Client: A glutamate lies beneath the first binding loop of my nanobody, on a putative pentapeptide-repeat-containing domain protein from Nostocales.

The target is: MTALELLQRYAAGERRFIEVDLSGINLSGANLSEIDLCRCNLRNINLSGANLLGGSLMGSDLSGANLSKANLESVAMQGTNLENATLLGARTIETEFAGAFFRNTTTEEGDIVQGSEYFD

The starting nanobody is: DVQLVESGGGLVQAGGSLRLSCAASGFTIESYYTYWGRQAPGKGREWVSGIFRRSDSTAYASSVKGRFTISRDNAKNTLYLQMNNLKPEDTALYYCARGGGGSRKSSYYWGQGTQVTVSS

This is the structural model for those sequences.
Amino acid sequence: MTALELLQRYAAGERRFIEVDLSGINLSGANLSEIDLCRCNLRNINLSGANLLGGSLMGSDLSGANLSKANLESVAMQGTNLENATLLGARTIETEFAGAFFRNTTTEEGDIVQGSEYFD
Amino acid sequence: DVQLVESGGGLVQAGGSLRLSCAASGFTIESYYTYWGRQAPGKGREWVSGIFRRSDSTAYASSVKGRFTISRDNAKNTLYLQMNNLKPEDTALYYCARGGGGSRKSSYYWGQGTQVTVSS
Repeated sequence: MTALELLQRYAAGERRFIEVDLSGINLSGANLSEIDLCRCNLRNINLSGANLLGGSLMGSDLSGANLSKANLESVAMQGTNLENATLLGARTIETEFAGAFFRNTTTEEGDIVQGSEYFD
Repeated sequence: DVQLVESGGGLVQAGGSLRLSCAASGFTIESYYTYWGRQAPGKGREWVSGIFRRSDSTAYASSVKGRFTISRDNAKNTLYLQMNNLKPEDTALYYCARGGGGSRKSSYYWGQGTQVTVSS
């Protein structure tokens, strides 16, 4: 799915994009509050500065994703793969990371998680 | 007063099924991120399955995908885990949890758990 197609469907009121391939697309700065991206392929996606408030990335592959400065407030991130992803400067208030996989992941504070870790 | 009470565990033969329930009180289950975790003897806690608070979108650990189904009943304020084709490796204390506090490391609230023992 292209970025344009996603944004057009979102603007039309669609919120559920389950098991969609969005790998490598550019959604930088997009307003996607409450979007449901459960079990999506989000590898290398650019979501820098995007507003995902209250949405879900649960079970998605975010390896290599750019989430820098994204609003992740109240976002479900359970079971995500965050290998090589960056969250630098993201807003992570009430963000749920249970089961998220961190390896070479840049945190919102700029620390790099080295080695494989899962949050429980 | 937040409380999570698990039930439905027990001893079952390999290949069998169990349905776990988690009765929540002190909060509305659809207003928070909720999930099932488990802890096998001598191992750390493992995230098993989660459900997105605004929809019925779900995600599963790879070890249980296709065998376990998470669901909830908002009217009963209850989270469920249907476990089919159980294996000895599924033997663990199963607990439900509510995400909270904006922590990357863990859910703030969880129940005492219900024991599931799968014999070969």

Consultant: That is target E96, numbering each chain sequentially rather than by an antibody scheme. Every structure and binding verdict here comes from computation, with nothing measured.

Client: Binder Y33, in CDR1, rests against target S74, V75, A76 and E96 and hydrogen-bonds to the S74 backbone. Does Y33H reduce binding?

Consultant: No, predicted binding rises greatly, and this mutant becomes the parent, the design that further swaps build on. Histidine keeps most of those contacts and adds a bond to the target's A76 backbone, while binder Y35 now reaches E96. A smaller polar ring probably fits this spot better.

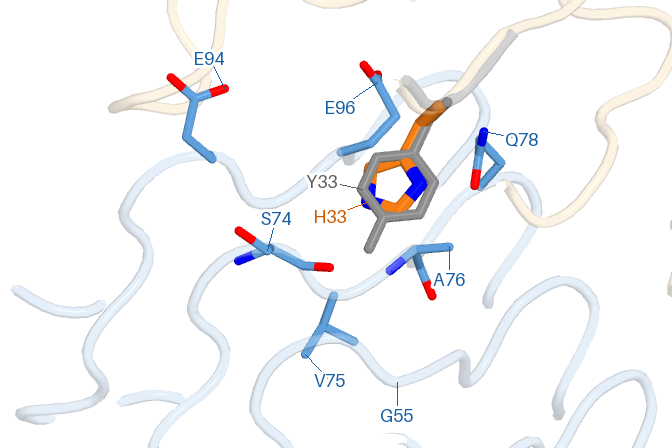
Y33H beside target S74, V75, A76 and E96, with the old side chain gray, the new one orange and target residues blue. In every panel, a dashed line is a polar contact in that particular model; a bond that most other predictions lack is treated as absent in the text.

Client: Binder G50 in CDR2 grazes target M58, and binder G99 in CDR3 grazes target E96. Does G50Y/G99Y bind more tightly than the parent?

Consultant: No, predicted binding is far weaker, and the nanobody cannot be placed reliably. There may be no room for a ring at one or both glycines.

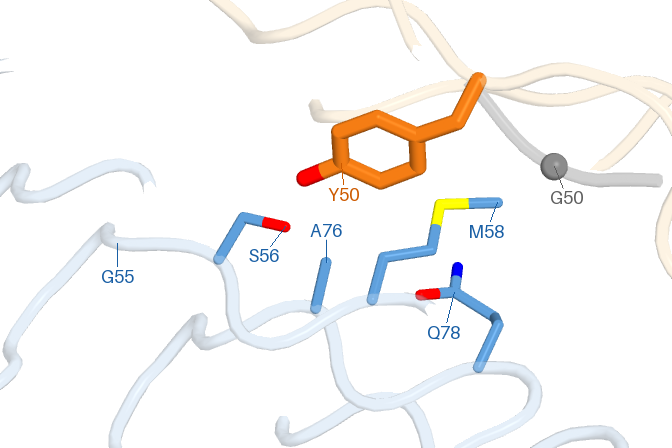
G50Y with target S56, M58, A76 and Q78.

Client: I'm tempted to drop H33K/T58D. Binder H33 contacts target S74, V75, A76 and E96, and the backbone of binder T58 bonds to target R39. Would I miss a better binder?

Consultant: No, drop it; predicted binding declines. The aspartate adds a salt bridge to R39, and the lysine bonds to the target's E94 backbone but leaves S74 and V75. Losing the ring may outweigh the new charge pair, though the swaps aren't separated.

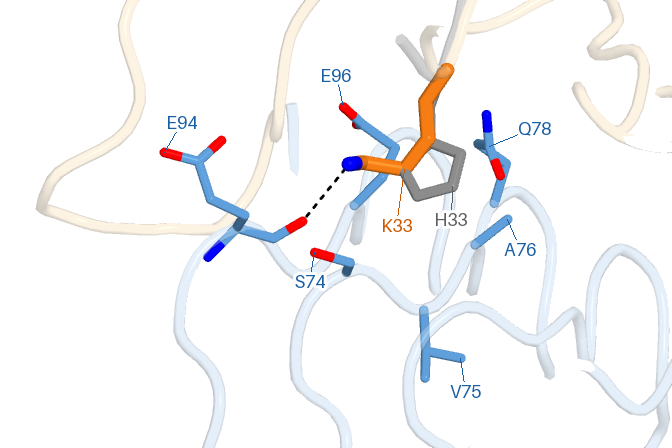
H33K with target V75, A76, E94 and E96.

Client: Binder F52, in CDR2, covers target D36, G54, G55 and S56. Say we engineer in F52A. Gain, loss, or no real change?

Consultant: No real change is predicted, so the parent stays. Alanine only brushes target S56, M58 and A76, and some neighboring CDR2 contacts disappear. New ones may compensate, including a hydrogen bond from binder W47 to target Q78.

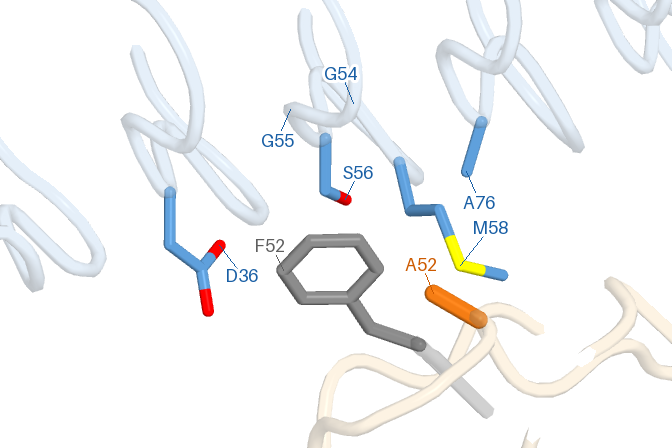
F52A with target D36, G55, S56 and M58.

Client: In CDR3, binder S103 just reaches target Y118, and binder Y108 just reaches target E96. Does S103G/Y108R reduce binding?

Consultant: No, it increases predicted binding, and both swaps join the parent. The glycine skims target F119, and the arginine has no consistent partner in this model, so the contacts don't explain the gain. Positive charge might suit this acidic region, but neither swap can be credited alone.

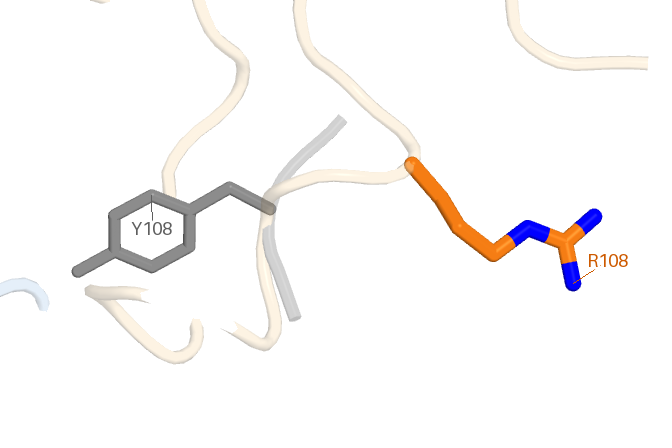
Y108R, with the old binder laid onto the new pose and no target residue close enough to draw.

Client: Binder S57, in CDR2, hydrogen-bonds to target R16 and D36 and sits against C38. Does S57K bind more tightly than the parent?

Consultant: No, computed binding is much weaker, with no trustworthy arrangement of the complex. Serine's short hydroxyl seems to fit between the two charged residues, where lysine would probably be crowded and repelled by R16.

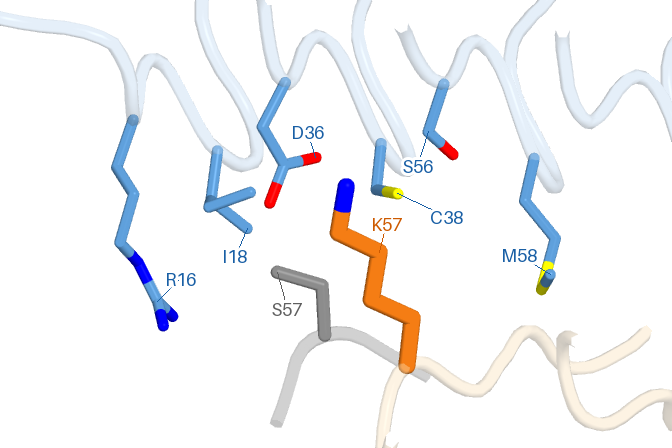
S57K with target R16, D36 and C38.

Client: Binder A59 leans on target M58. If I leave A59G off the panel, do I miss an improvement?

Consultant: No, binding is expected to decline. Glycine hardly reaches M58. The alanine methyl probably supplies a useful hydrophobic contact, and glycine may also loosen the backbone.

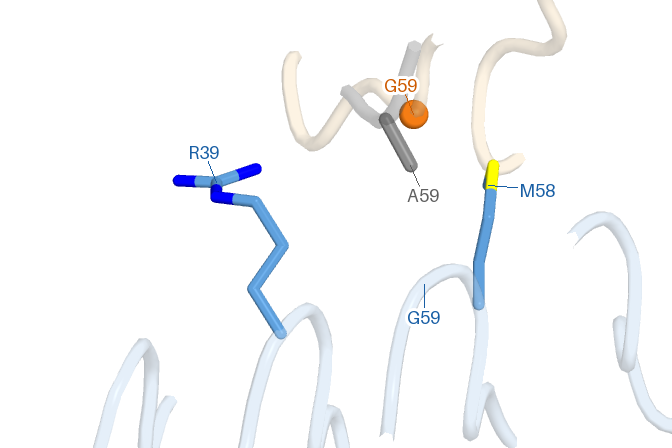
A59G with target R39, M58 and G59.

Client: Binder Y35 lies across target E96 and A98. Is Y35K a gain, a loss, or neither?

Consultant: A predicted loss. Lysine touches both residues and even forms a salt bridge with E96. That pairing apparently fails to replace the broad, rigid surface of an aromatic ring.

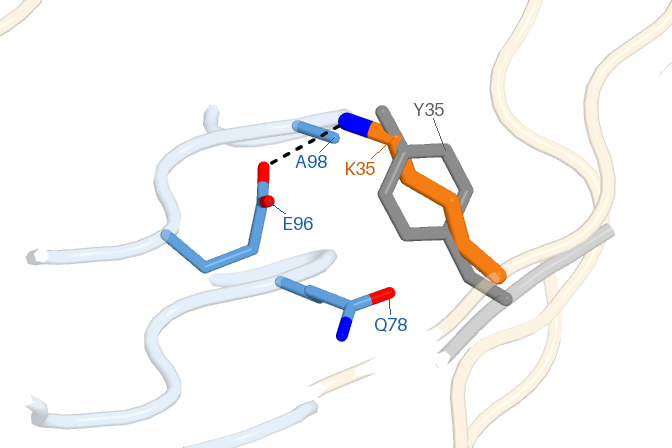
Y35K with target Q78, E96 and A98.

Client: Binder G101, in CDR3, makes glancing contact with target E94. Does G101T reduce binding?

Consultant: No, modelled binding increases, and the parent takes on G101T. Threonine itself only skims target I93 and E94. However, binder G102 gains a backbone-to-backbone bond with E94 and binder R45 gains a salt bridge with target D120, while binder H33 loses its bond to target S74. The branched side chain may help by steadying the loop.

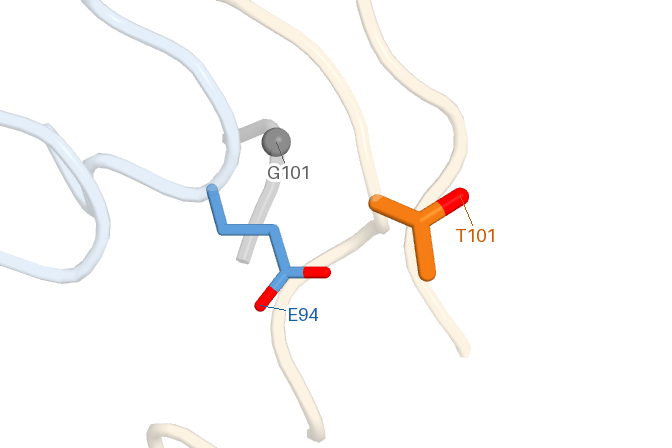
G101T near target E94, with the old binder laid onto the new pose.

Client: Binder H33 now sits against target V75, A76 and E96 and bonds to the E94 backbone. Does the reversal, H33Y, bind more tightly than this parent?

Consultant: No, it is predicted to bind far more weakly. Tyrosine bonds to the target's S74 and A76 backbones, but binder R54 loses target E34, and the CDR3 backbone bond to E94 shifts from binder G102 to T101. The larger ring seems to make its contacts at the expense of neighboring loops.

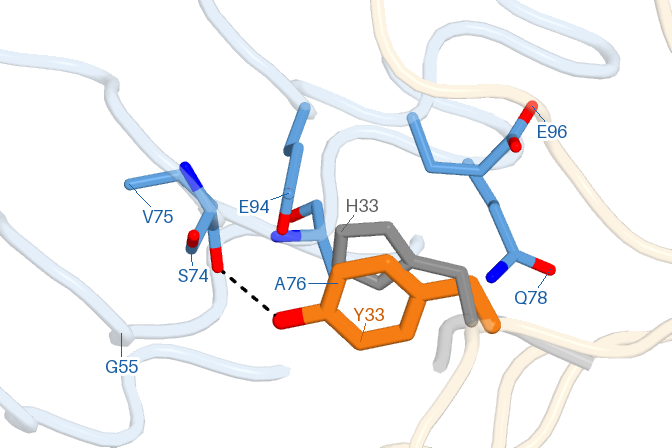
H33Y with target S74, A76, E94 and E96.

Client: In this parent, binder F52 lies over target D36, G55 and S56. Would skipping F52A here mean missing a better binder?

Consultant: No, predicted binding is again about the same, and F52 stays. Alanine makes little contact and binder R54 loses target E34, but binder T34 and S57 gain hydrogen bonds to target Q78 and S56, respectively. The interface appears able to adjust around the missing ring.

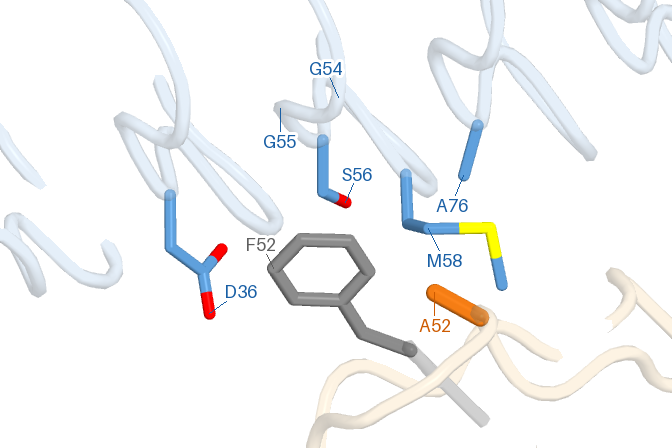
F52A with target D36, G55, S56 and A76.

Client: Binder R54, in CDR2, forms a salt bridge with target E34 and bonds to the target's G54 backbone. Suppose we make R54Y. Gain, loss, or no change?

Consultant: A loss, by the prediction. Tyrosine rests against G54 but makes neither polar interaction. This acidic edge of the site probably prefers a long, positive side chain.

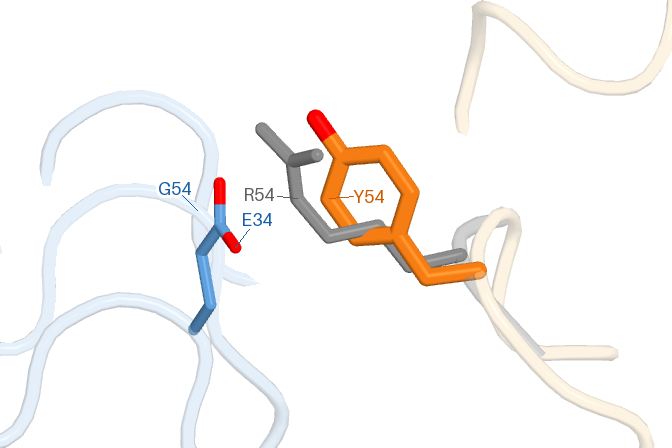
R54Y with target E34 and G54.

Client: Binder G50 is in faint contact with target M58, while binder S57 engages target R16, D36 and C38. Does G50L/S57N reduce binding?

Consultant: Yes, predicted binding falls sharply, and no dependable docking emerges. Either swap could be responsible. Every mutant that enlarges one of these positions has fared badly, which suggests space is tight.

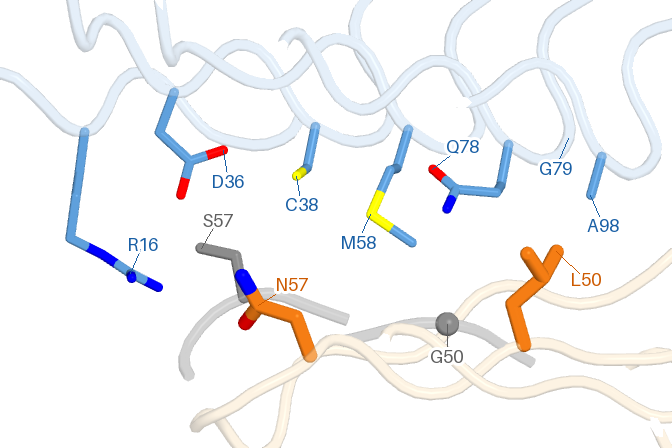
G50L/S57N with target R16, D36, C38, M58 and Q78.

Client: Take binder H33 again, against target V75, A76 and E96 and bonded to E94. Does H33N bind more tightly than the parent?

Consultant: No, modelled binding is weaker. Asparagine hydrogen-bonds to E96 but gives up the other partners. Binder Y35 and R108 also lose their contacts with E96, and binder G102 loses its bond to E94. Being small and polar seems insufficient without histidine's flat ring.

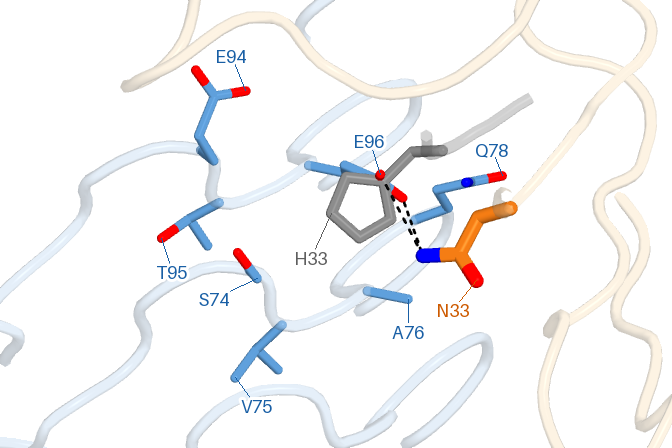
H33N with target V75, A76, E94 and E96.

Client: Binder Y35 contacts target E96 and A98, and binder A59 contacts target M58. Would dropping Y35W/A59E cost me a better binder?

Consultant: No, it is expected to bind about the same, so the parent stands. Tryptophan keeps tyrosine's partners, and glutamate keeps M58 while reaching target R39 and G59. Binder R45 loses its salt bridge to target D120. Both swaps may preserve the packing that matters, though opposing effects could also cancel.

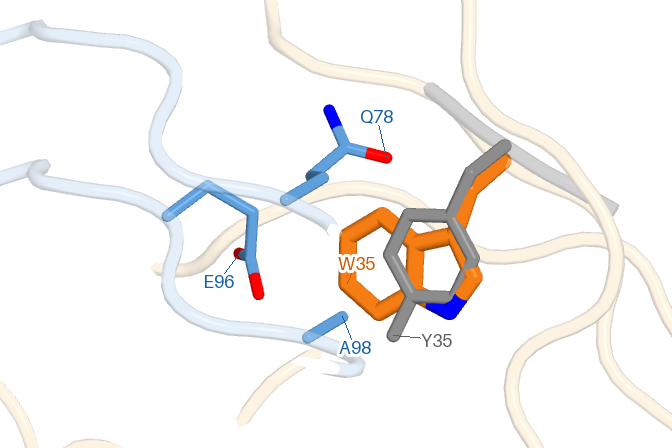
Y35W with target Q78, E96 and A98.

Client: In the current parent, binder R108 forms a salt bridge with target E96 and touches target F119. Say we introduce R108L. Which way does binding go?

Consultant: Down, in the prediction. Leucine finds no lasting contact with the target. It lacks arginine's charge and reach, which probably matter beside E96.

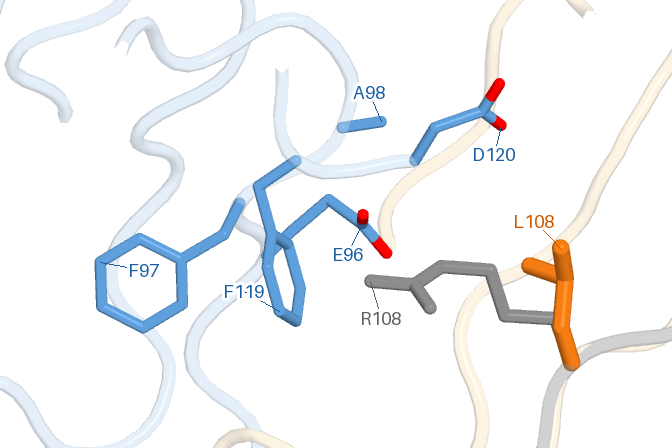
R108L with target E96, F97 and F119.

Client: Binder F52 rests on target D36, G55 and S56, and binder T101 skims target I93 and E94. Does F52L/T101I reduce binding?

Consultant: Yes, the predicted loss is large. Leucine contacts target C38, S56 and M58, and isoleucine presses against E94. Binder H33 loses its bond to E94, and binder R54 loses target E34. Yet F52A loses those too without penalty, so the contacts don't explain the drop, and either swap could cause it.

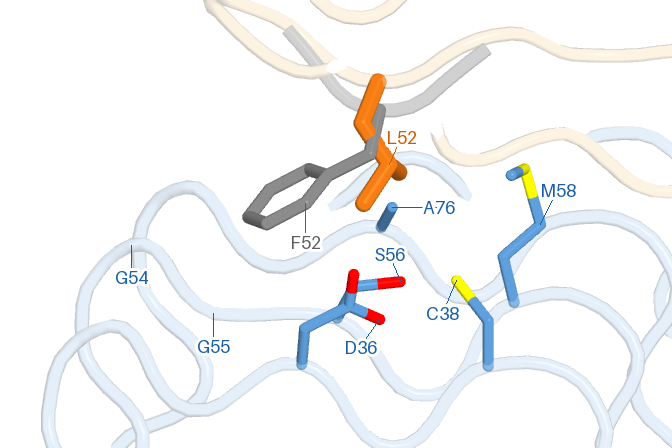
F52L with target D36, C38, S56 and M58.

Client: Which design comes out best overall?

Consultant: Y33H/G101T/S103G/Y108R, which has a confidently modelled interface and is predicted to bind far better than the start.

Its sequence is: DVQLVESGGGLVQAGGSLRLSCAASGFTIESYHTYWGRQAPGKGREWVSGIFRRSDSTAYASSVKGRFTISRDNAKNTLYLQMNNLKPEDTALYYCARGGTGGRKSSRYWGQGTQVTVSS

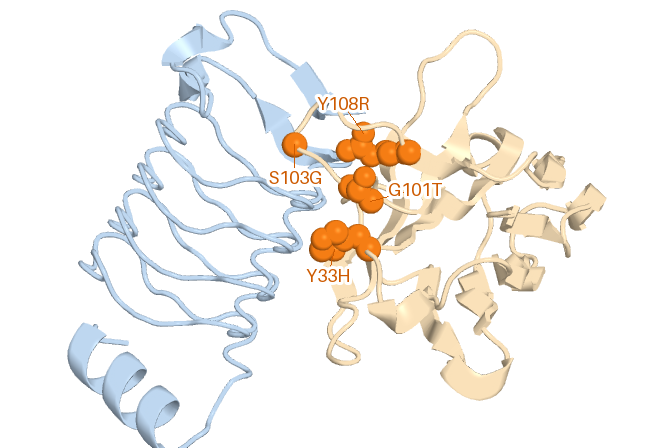
The whole final complex, with the target pale blue, the binder pale orange and the side chains that differ from the start as orange spheres.

Client: So what does this target want from a binder?

Consultant: Around target E96, the predictions favor histidine at binder position 33, ahead of tyrosine, asparagine and probably lysine, with an aromatic ring at 35. In CDR2 they favor arginine at 54 facing target E34, serine at 57 between target R16 and D36, and at least a methyl at 59 against target M58. The ring at binder 52 appears dispensable.

In CDR3 they favor threonine at 101, perhaps to hold the loop backbone against target E94, and glycine at 103 together with arginine at 108. Binder R104 pairs with target E108 and E109, while framework W47 covers target Q78 and A98 and framework R45 pairs with target D120. Those binder residues are never varied, so their importance is inferred from structure alone.

The predictions argue against lysine at binder 35 or 57 and against trading the arginines at 54 and 108 for hydrophobic side chains. Bulk at 50 and the F52L/T101I pair also look risky, though that evidence comes only from combined swaps. A new salt bridge is not enough for a predicted gain when the side chain's shape fits poorly.